Target, thioredoxin from Ditylenchus dipsaci: MVVLEPKDTDEFEKILKNASKSKQMVVVDFFATWCGPCRMMGPKFHKMAEQYAEMIFVKLDVEEHEELVGEYDVKVMPTFVFIKNNDQVEMIEGNNEADLRAALEKHHK
Starting binder, an antibody Fv with a VH and a VL chain: VH: QVQLQQPGAELVKPGASVKLSCKASGYTFTGRNMNWVKQRPGQGLEWIGNINPKFGTTNYNEKFKRKATLTVDTSSSTAYMQLSSLTSDDSAVYYCVRLKQSEGVYYYWGQGTLVTVSA VL: DIVMTQAAPSVSVTPGESVSISCRSSKSFLEGGRISFLYWFLQRPGQSPQLLIYRISNRASGVPDRFSGSGSGTAFTLRISRVEAEDVGVYYCLQRLGGLRTFGAGTKLELK

Predicted starting complex, target first:
């Protein structure tokens, strides 16, 4: 499926609200266009969105989402955050593809 | 419209504690970080820390880790900062501050609470 | 351990002329993969601070275009052209690095 790119905090929160009603996991990629590890992980994240179609995949450019970066306490890039029922259930810091795939399989249903 | 309301002043004795309030309105309080900033009279700004009301996540400036405790009451949309073991160095204006990002970046500051530590 | 240095505690400028205010970080914004942002604030006498510039060079809403920010790495500059009396106050840079925030000590702008 398509990786979503909300424009601001309000749009992101609408995604979370809808996902909670549908009991879907939301997986968020916090990235920057100038970040080398982020550029390596981006295509893989898009492929994962196709593989885990029951989950909602979101990407957030940290320069466009300073509020959400703060609210989820994101410190390094890339950072991947798993959100279920409006709760953060997992955070993976860095370009750790193995940990990201393990988390996807763990929450896959 | 975002507003952060703080009491104007607090007079406290050395060695005591004080709990400063910041009542938020004009936005959804939960899920939004609240920051706290200290300014001693005639001096510069110091960031103390922040708290996310939804997740309880906090970050503290190391200088303030043993001085300040940040809490929230979501039912009243109020953030709190408790300052402990007060000394004259704690006499300052204390601001609560919120960053909002929409079409652009906005910083909303409370008017500040003047804390005076005096015997 | 981030230190933000504003080397000039004050600057004096003739109304209508231009001034630059400097800010230097002890750590480069590009090091370590950490998220980093730089802001400029103005605190006018008796008022709360006001955001002027975010992300090095972006003007906040309502800020006149005579304010501009620039810089990279560890060195950043706020430029104020055609200085007016309302520009008097203390200018602070703020670095956000990861979950932490550090202000510079401030630079007071005075009119000649």
């Amino acid at each position: 499926m398509v990786v979503l790119e909300p424009k601001d905090t309000d749009e992101f929160e609408k995604i979370l609200k809808n996902a909670s009603k549908s009991k879907q996991m939301v997986v968020v990629d916090f990235f920057a266009t100038w970040c080398g590890p982020c550029r390596m992980m981006g295509p893989k994240f898009h492929k994962m969105a196709e593989q885990y179609a029951e989950m909602i995949f979101v990407k957030l450019d940290v320069e466009e989402h300073e509020e959400l970066v703060g609210e989820y306490d994101v410190k390094v890039m890339p950072t991947f955050v798993f959100i279920k029922n409006n709760d953060q259930v997992e955070m993976i810091e860095g370009n750790n593809e193995a940990d990201l795939r393990a988390a996807l399989e763990k929450h896959h249903k | 419209q975002v507003q952060l309301q703080q009491p104007g002043a607090e007079l406290v004795k050395p060695g005591a504690s004080v709990k400063l309030s910041c009542k938020a309105s004009g936005y959804t309080f939960t899920g939004r970080n609240m920051n706290w900033v200290k300014q001693r009279p005639g001096q510069g700004l110091e960031w103390i820390g922040n708290i996310n009301p939804k997740f309880g996540t906090t970050n503290y400036n190391e200088k303030f880790k043993r001085k300040a405790t940040l809490t929230v009451d979501t039912s009243s949309s109020t953030a709190y900062m408790q300052l402990s073991s007060l000394t004259s160095d704690d006499s300052a204006v204390y601001y609560c501050v919120r960053l909002k990002q929409s079409e652009g970046v906005y910083y909303y500051w409370g008017q500040g609470t003047l804390v005076t530590v005096s015997a | 351990d981030i230190v933000m240095t504003q080397a000039a505690p004050s600057v004096s400028v003739t109304p209508g002329e231009s001034v630059s205010i400097s800010c230097r970080s002890s750590k480069s914004f590009l090091e370590g993969g950490r998220i980093s942002f730089l802001y400029w604030f103005l605190q006018r006498p008796g008022q709360s601070p006001q955001l002027l510039i975010y992300r090095i060079s972006n003007r906040a809403s309502g800020v006149p275009d005579r304010f501009s920010g620039s810089g990279s790495g560890t060195a950043f500059t706020l430029r104020i052209s055609r200085v007016e009396a309302e520009d008097v106050g203390v200018y602070y840079c703020l670095q956000r690095l990861g979950g932490l925030r550090t202000f510079g000590a401030g630079t007071k702008l005075e009119l000649k």

Thioredoxins are small redox proteins that reduce disulfide bonds in other proteins. Residues are numbered sequentially along each chain as shown, not by an antibody scheme. Structures and outcomes here are all computed, not measured.

The site centers on the target's helical stretch E66 to Y72 and the loops beside it. VH faces an acidic surface: R32 forms salt bridges with target E13, E67 and E71, and R98 with E67. VL covers a more greasy area, where I35 and F37 meet target V62, and I35 also reaches V69, V74 and M77. Each step below tests substitutions on the best design so far.

## Step 1: VH R32->L, VL G33->I, VL F37->R

Problem: VH R32 forms salt bridges with target E13, E67 and E71. VL G33 shares a backbone-to-backbone H-bond with M77, and VL F37 rests against V62 and E66. We would like to know, if possible, whether the triple variant should be considered a downgrade from the best design so far.

Solution: Yes, a large downgrade is predicted, so the starting design stays in place. The model gives no dependable placement for the new residues. A likely factor is that leucine carries no charge to answer the glutamates around R32, but the three substitutions are not separated.

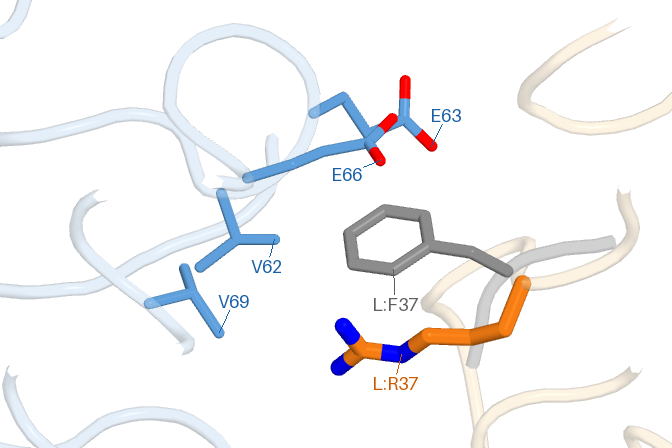
VL F37->R, old side chain gray and new one orange, laid onto the earlier design's pose beside target V62, E63, E66 and V69 in blue. Throughout, dashed lines are the polar contacts of just the one model drawn; the text follows the consensus of the predictions, so the two can differ.

## Step 2: VH K54->A, VL R55->M

Problem: The VH K54 side chain H-bonds to the backbone of target N86, and the VL R55 side chain does the same at E63. If it isn't too much trouble, could you say whether this pair is likely to hurt the interaction with the target?

Solution: Yes, it likely hurts it, and by a wide margin in the prediction. The best design so far is unchanged. No reliable new contacts can be read. Alanine and methionine side chains cannot form the H-bonds that lysine and arginine made, which may explain the loss; the two effects remain entangled.

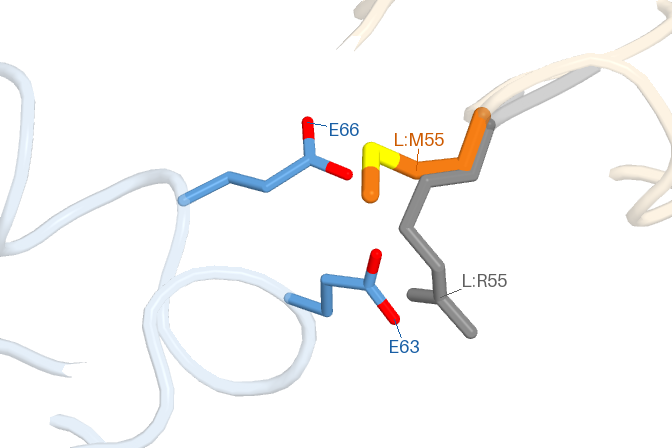
VL R55->M, laid onto the earlier design's pose, with target E63 and E66.

## Step 3: VH K100->H, VL Y39->R, VL G99->D

Problem: VH K100 only grazes target E67. VL Y39 H-bonds to E66 and lies against it, while VL G99 brushes D73 and K75. Would these three substitutions help or hurt the interaction with the target?

Solution: Hurt, and badly, according to the prediction; none is carried forward. The modelled interface is too uncertain to describe. Aspartate at 99 would bring negative charge near D73, a possible cost, though K75 is also close. The contacts do not settle which substitution matters most.

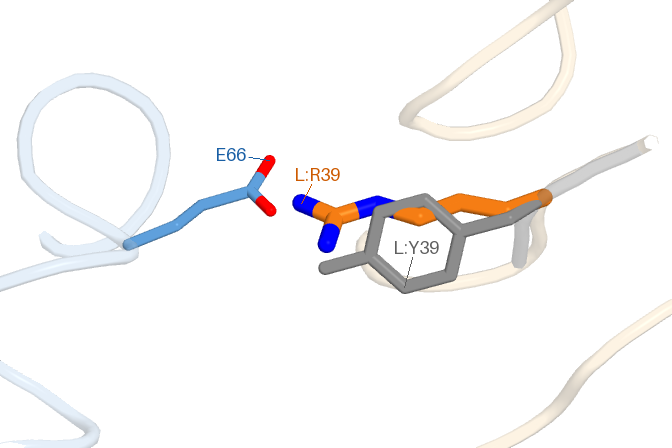
VL Y39->R, laid onto the earlier design's pose, with target E66.

## Step 4: VL R34->K, VL I35->K, VL F37->L

Problem: VL R34 touches target K75 and V76 lightly. VL I35 sits among V62, V69, V74, K75, V76 and M77, with a backbone-to-backbone H-bond to K75. VL F37 lies against V62 and E66. Choose one label for this triple: beneficial, detrimental, or neutral.

Solution: Detrimental, with a large predicted loss. The best design so far stands. The new side chains have no trustworthy placement. Putting charged lysine where isoleucine met several hydrophobic residues is a plausible cause, though the other two substitutions could contribute.

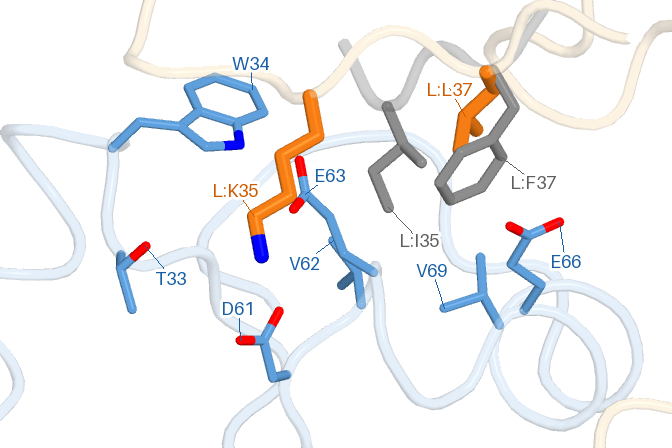
VL I35->K and F37->L, laid onto the earlier design's pose, with target T33, W34, D61, V62, E63, E66 and V69.

## Step 5: VH R32->Q, VH R98->Y

Problem: VH R32 forms salt bridges with target E13, E67 and E71, and VH R98 forms one with E67. What verdict would you give this pair for binding the target?

Solution: Unfavourable; predicted binding goes down sharply, and both arginines stay. No settled contacts emerge for Q32 or Y98. Both replacements are uncharged, so the likely problem is lost positive charge against an acidic surface. The pair does not show which arginine counts more.

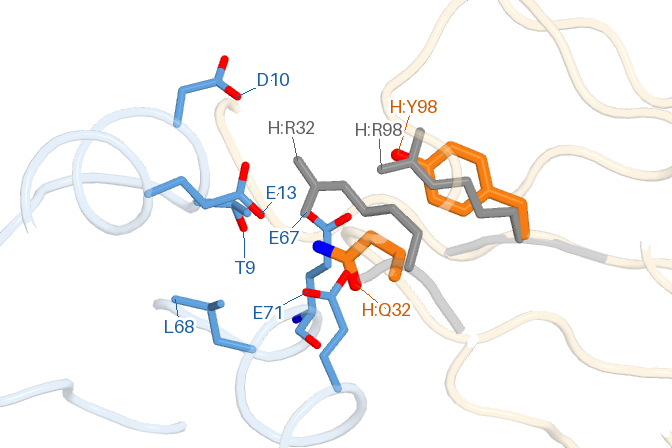
VH R32->Q and R98->Y, laid onto the earlier design's pose, with target T9, D10, E13, E67, L68 and E71.

## Step 6: VH K100->V

Problem: This is a single substitution. VH K100 has only a glancing contact with target E67. How would binding to the target shift if the binder took on K100->V?

Solution: It would probably weaken greatly, so K100 is retained. The model cannot place V100 with confidence. Valine removes a positive charge near E67, which may matter, but so faint a contact does not explain so large a predicted drop.

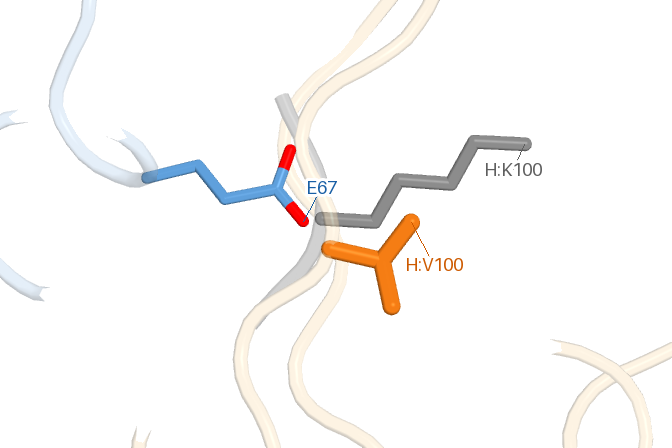
VH K100->V, with target E67.

## Step 7: VL N58->K, VL R96->Y

Problem: VL N58 has no steady contact with the target. VL R96 lightly touches target E66, V69, G70 and V74. We would like to know, if possible, whether this pair should be considered a downgrade from the best design so far.

Solution: No, a predicted upgrade. Both substitutions are carried forward. Y96 now lies against V69, where VL F37 also gains contact, while K58 still has no steady partner. Tyrosine's aromatic ring probably suits valine better than a charged arginine does, though K58 has not been tested apart.

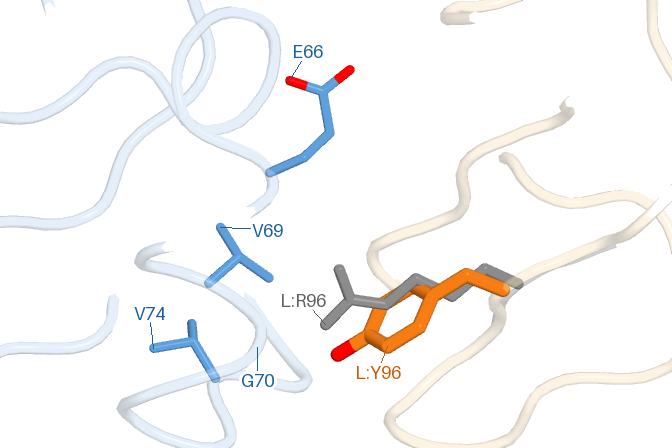
VL R96->Y, with target E66, V69, G70 and V74.

## Step 8: VL I35->F, VL Y96->R

Problem: VL I35 nestles among target V62, V69, V74, K75 and M77, and its backbone H-bonds to that of K75. VL Y96 lies against V69; this substitution restores the starting arginine. If it isn't too much trouble, could you say whether the pair is likely to hurt the interaction with the target?

Solution: Yes, it likely hurts it, with a large predicted loss. I35 and Y96 remain. The new contacts cannot be resolved. Phenylalanine is hydrophobic too, so its greater size may be the difficulty at 35, but reversing Y96 may also contribute.

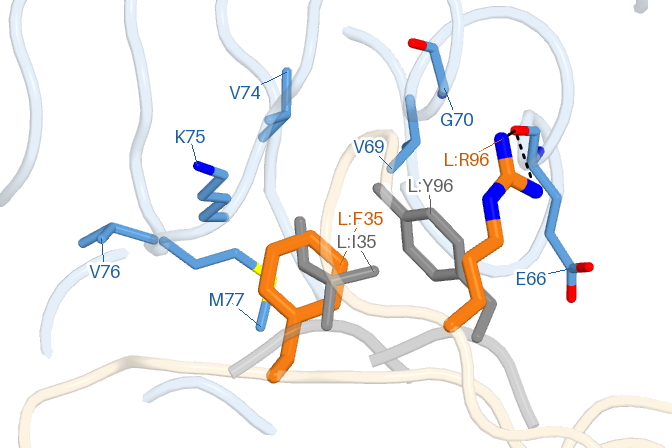
VL I35->F and Y96->R, with target E66, V69, G70, V74, K75, V76 and M77.

## Step 9: VH N33->F, VL I35->F

Problem: The VH N33 side chain H-bonds to the backbone of target G70, and its own backbone H-bonds to E71. VL I35 fills the same hydrophobic spot as before. Would these two substitutions help or hurt the interaction with the target?

Solution: Hurt, again by a large predicted margin. The best design so far is kept. Neither phenylalanine is placed reliably. At 33, the new side chain cannot H-bond to G70, a likely cost. I35->F has now failed in prediction with two different partners, but never alone.

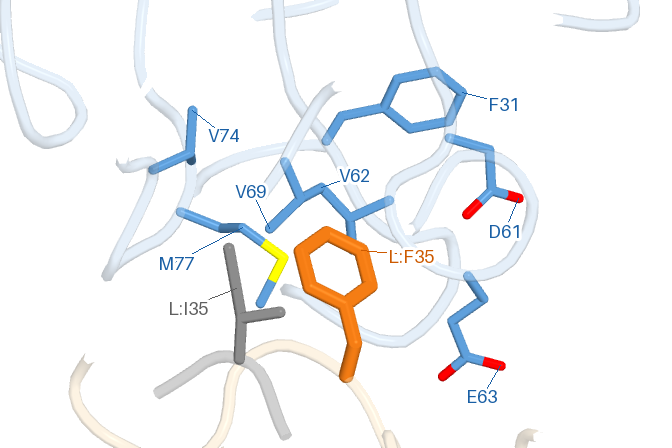
VL I35->F, laid onto the earlier design's pose, with target F31, D61, V62, E63, V69, V74 and M77.

## Step 10: VH R32->Y, VH L99->Y, VH E103->N

Problem: VH R32 has salt bridges with target E13 and E67. VH L99 rests against E66 and E67, and VH E103 just reaches D8. Choose one label for this triple: beneficial, detrimental, or neutral.

Solution: Detrimental, with a large predicted loss; nothing is carried forward. The variant's contacts are not dependable. Tyrosine at 32 lacks arginine's positive charge, which could weaken the hold on the glutamates. The triple alone cannot tell us whether position 99 or 103 also contributes.

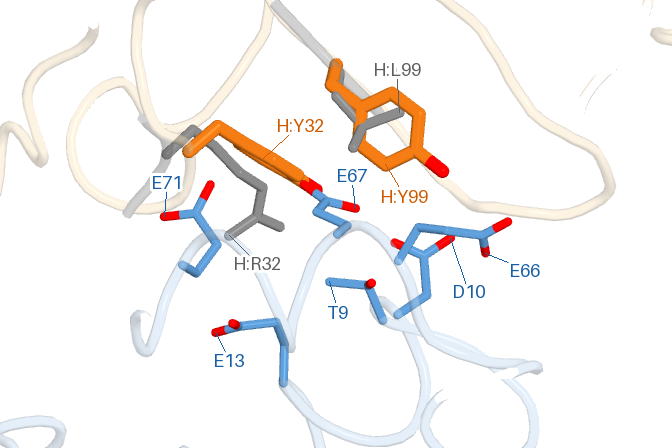
VH R32->Y and L99->Y, laid onto the earlier design's pose, with target T9, D10, E13, E66, E67 and E71.

## Step 11: VH R32->L, VH Q101->V, VL Y96->I

Problem: VH R32 pairs with target E13 and E67. The VH Q101 side chain H-bonds to the backbone of E64, E66 and E67, and VL Y96 lies against V69. What verdict would you give this triple for binding the target?

Solution: Unfavourable; predicted binding goes down by a lot, and the best design so far is unchanged. L32 touches E67 without a salt bridge. V101 keeps its backbone H-bond to E67 but not the side-chain H-bonds, and I96 merely brushes E66. Lost charge and polarity probably both matter.

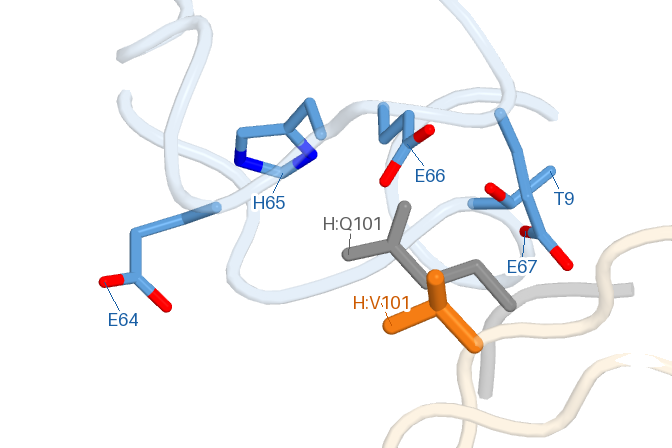
VH Q101->V, with target T9, E64, H65, E66 and E67.

## Step 12: VH K54->L, VL Y96->R

Problem: The VH K54 side chain H-bonds to the backbone of target N86. VL Y96 lies against V69. How would binding to the target shift if the binder took on this pair?

Solution: It would probably weaken greatly, so K54 and Y96 stay. L54 barely reaches N86 and, being nonpolar, cannot replace the H-bond. R96 gains an H-bond to the backbone of V74, yet contact with V69 is lost. That trade may be poor, but the pair leaves the shares unclear.

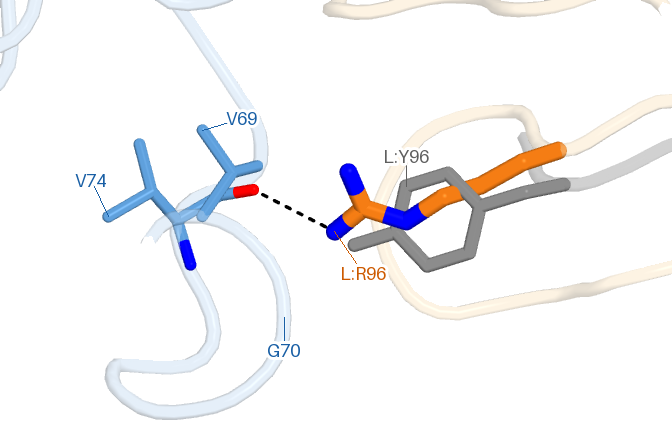
VL Y96->R, with target V69, G70 and V74.

## Step 13: VH E103->N

Problem: Here E103->N is tested alone. VH E103 has only slight contact with target D8. We would like to know, if possible, whether the variant should be considered a downgrade from the best design so far.

Solution: No, a predicted upgrade, and N103 is carried forward. The backbone of N103 now H-bonds to D8. Removing a negative charge beside acidic D8 probably helps. The result also suggests that the loss in step 10 came from its other substitutions.

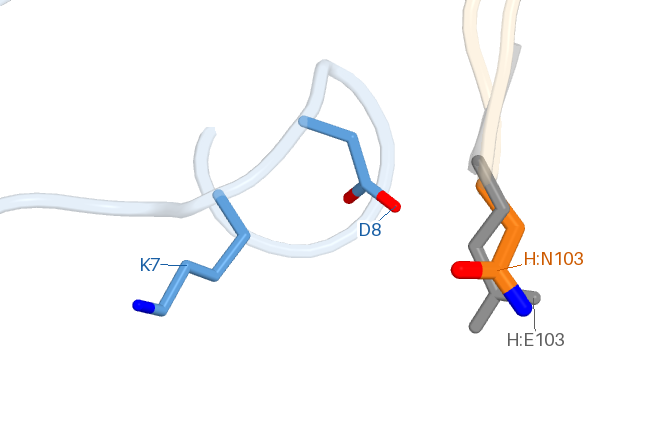
VH E103->N, with target K7 and D8.

## Step 14: VH F29->H, VH N52->Q, VH L99->A

Problem: VH F29 has no steady target contact. The VH N52 side chain H-bonds to the backbone of target E71, and VH L99 rests against E66. If it isn't too much trouble, could you say whether this triple is likely to hurt the interaction with the target?

Solution: Yes, it likely hurts it; the prediction is plainly worse, and none is kept. H29 grazes D10 and E13, Q52 lies against E71, and A99 only touches E67 lightly. Alanine's small side chain may give up useful contact at 99, though this triple cannot prove it.

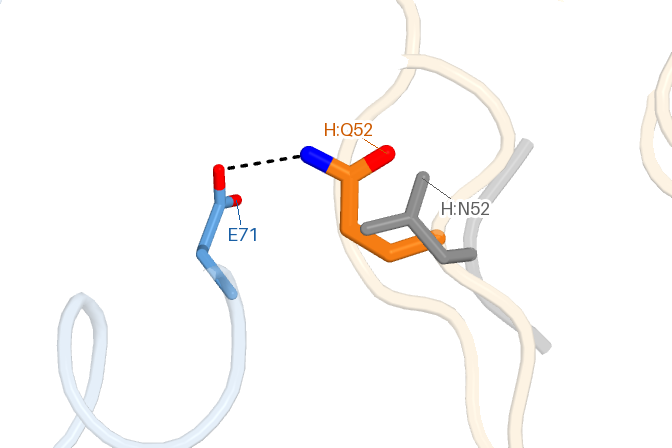
VH N52->Q, with target E71.

## Step 15: VH F29->H, VH N52->Q, VL R34->S

Problem: VH F29 lacks a steady partner, and the VH N52 side chain H-bonds to the backbone of target E71. VL R34 slightly touches W34 and K75. Would these three substitutions help or hurt the interaction with the target?

Solution: Help, in the prediction; all three are carried forward. Q52 H-bonds to E71 and lies against it, H29 has no steady contact, and S34 still brushes W34. Glutamine's longer polar side chain may suit E71, while losing R34 removes a positive charge near K75. Their separate contributions are unknown.

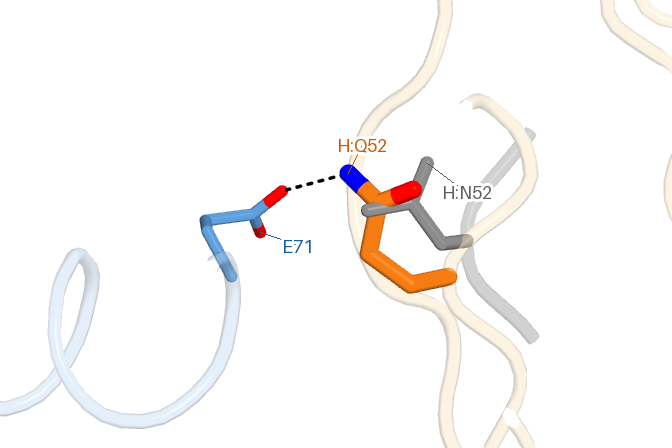
VH N52->Q, with target E71.

## Step 16: VH L99->I

Problem: One residue changes. VH L99 rests against target E66 and E67. Choose one label for L99->I: beneficial, detrimental, or neutral.

Solution: Detrimental, with a plain predicted loss, so L99 stays. I99 touches only E67, and lightly. The backbone H-bond from VH N103 to D8 also disappears. Isoleucine is as hydrophobic as leucine but branched differently, so side-chain shape is the likely issue.

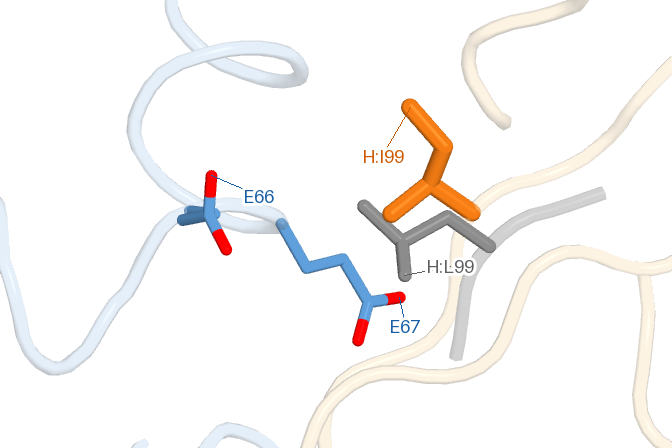
VH L99->I, with target E66 and E67.

## Step 17: VH R32->F, VH L99->M, VL Y96->E

Problem: VH R32 forms a salt bridge with target E13 and lies against E71. VH L99 meets E66 and E67, and VL Y96 meets V69. What verdict would you give this triple for binding the target?

Solution: Unfavourable; predicted binding goes down plainly, and the best design so far remains. M99 keeps contact with both glutamates, but F32 and E96 have no steady partners. Lost charge at 32 and a lost aromatic ring at 96 are likelier causes than methionine, though not proven ones.

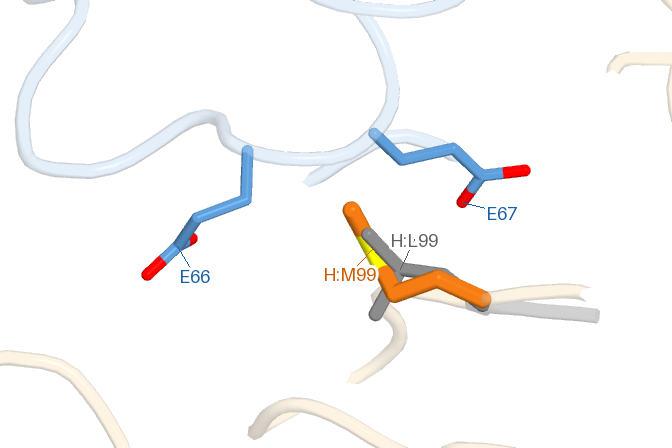
VH L99->M, with target E66 and E67.

## Step 18: VH G31->S, VH Q52->L, VH V105->K

Problem: VH G31 grazes target E71, VH Q52 H-bonds to E71, and VH V105 grazes E66. How would binding to the target shift if the binder took on this triple?

Solution: It would probably weaken greatly, and none is adopted. K105 gains a salt bridge with E66, but L52, now against E71 and D73, cannot H-bond. S31 has no steady contact. Losing polarity at 52 may outweigh the added charge pair, though the triple does not isolate it.

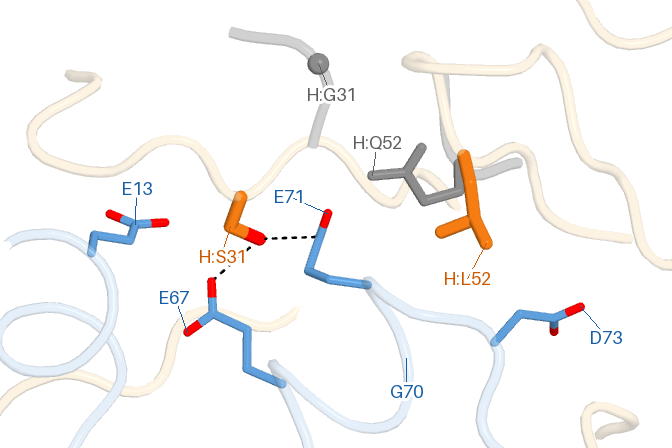
VH Q52->L and G31->S, with target E13, E67, G70, E71 and D73.

## The overall best design

The design from step 15 is the overall best. It carries VH F29->H, N52->Q and E103->N, and VL R34->S, N58->K and R96->Y. It is predicted to be far better than the start, with a confidently modelled interface. Whether it really binds is unknown.

Final binder, VH and VL: VH: QVQLQQPGAELVKPGASVKLSCKASGYTHTGRNMNWVKQRPGQGLEWIGNIQPKFGTTNYNEKFKRKATLTVDTSSSTAYMQLSSLTSDDSAVYYCVRLKQSNGVYYYWGQGTLVTVSA VL: DIVMTQAAPSVSVTPGESVSISCRSSKSFLEGGSISFLYWFLQRPGQSPQLLIYRISKRASGVPDRFSGSGSGTAFTLRISRVEAEDVGVYYCLQYLGGLRTFGAGTKLELK

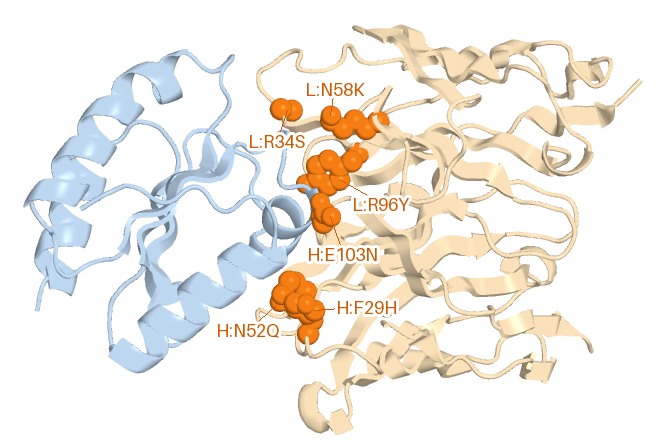
The whole final complex, target pale blue and binder pale orange, with the side chains that differ from the start as orange spheres.

## What this target wants from a binder

Toward the acidic surface, the predictions favor positive charge on VH. Every replacement of R32 lost ground, though always alongside other substitutions. K100->V lost heavily alone, despite K100's faint contact. K54 also looks worth keeping: alanine and leucine both fared badly in pairs, and in the final model K54 reaches N86 and D87. R98 is less certain, tested only together with R32.

At VH 99, the predictions favor leucine. Isoleucine alone was worse; alanine and tyrosine failed in groups, and methionine kept the contacts within a losing triple. At VH 103, asparagine beat glutamate alone, so negative charge beside D8 is best avoided. Polar glutamine at VH 52 looks suitable near E71, but its benefit was never isolated.

On VL, the predictions favor isoleucine at 35 against V62, V69, V74 and M77; lysine and phenylalanine both failed in combinations. Tyrosine at 96 suits V69 better than the arginine, isoleucine or glutamate tried there, again with other changes present. F37, and the H-bonding side chains of VL R55 and VH N33 and Q101, are sensible to preserve, with less certainty. Above all, avoid trading a well-placed side chain for one new contact: added H-bonds or salt bridges did not rescue the variants in steps 12 and 18.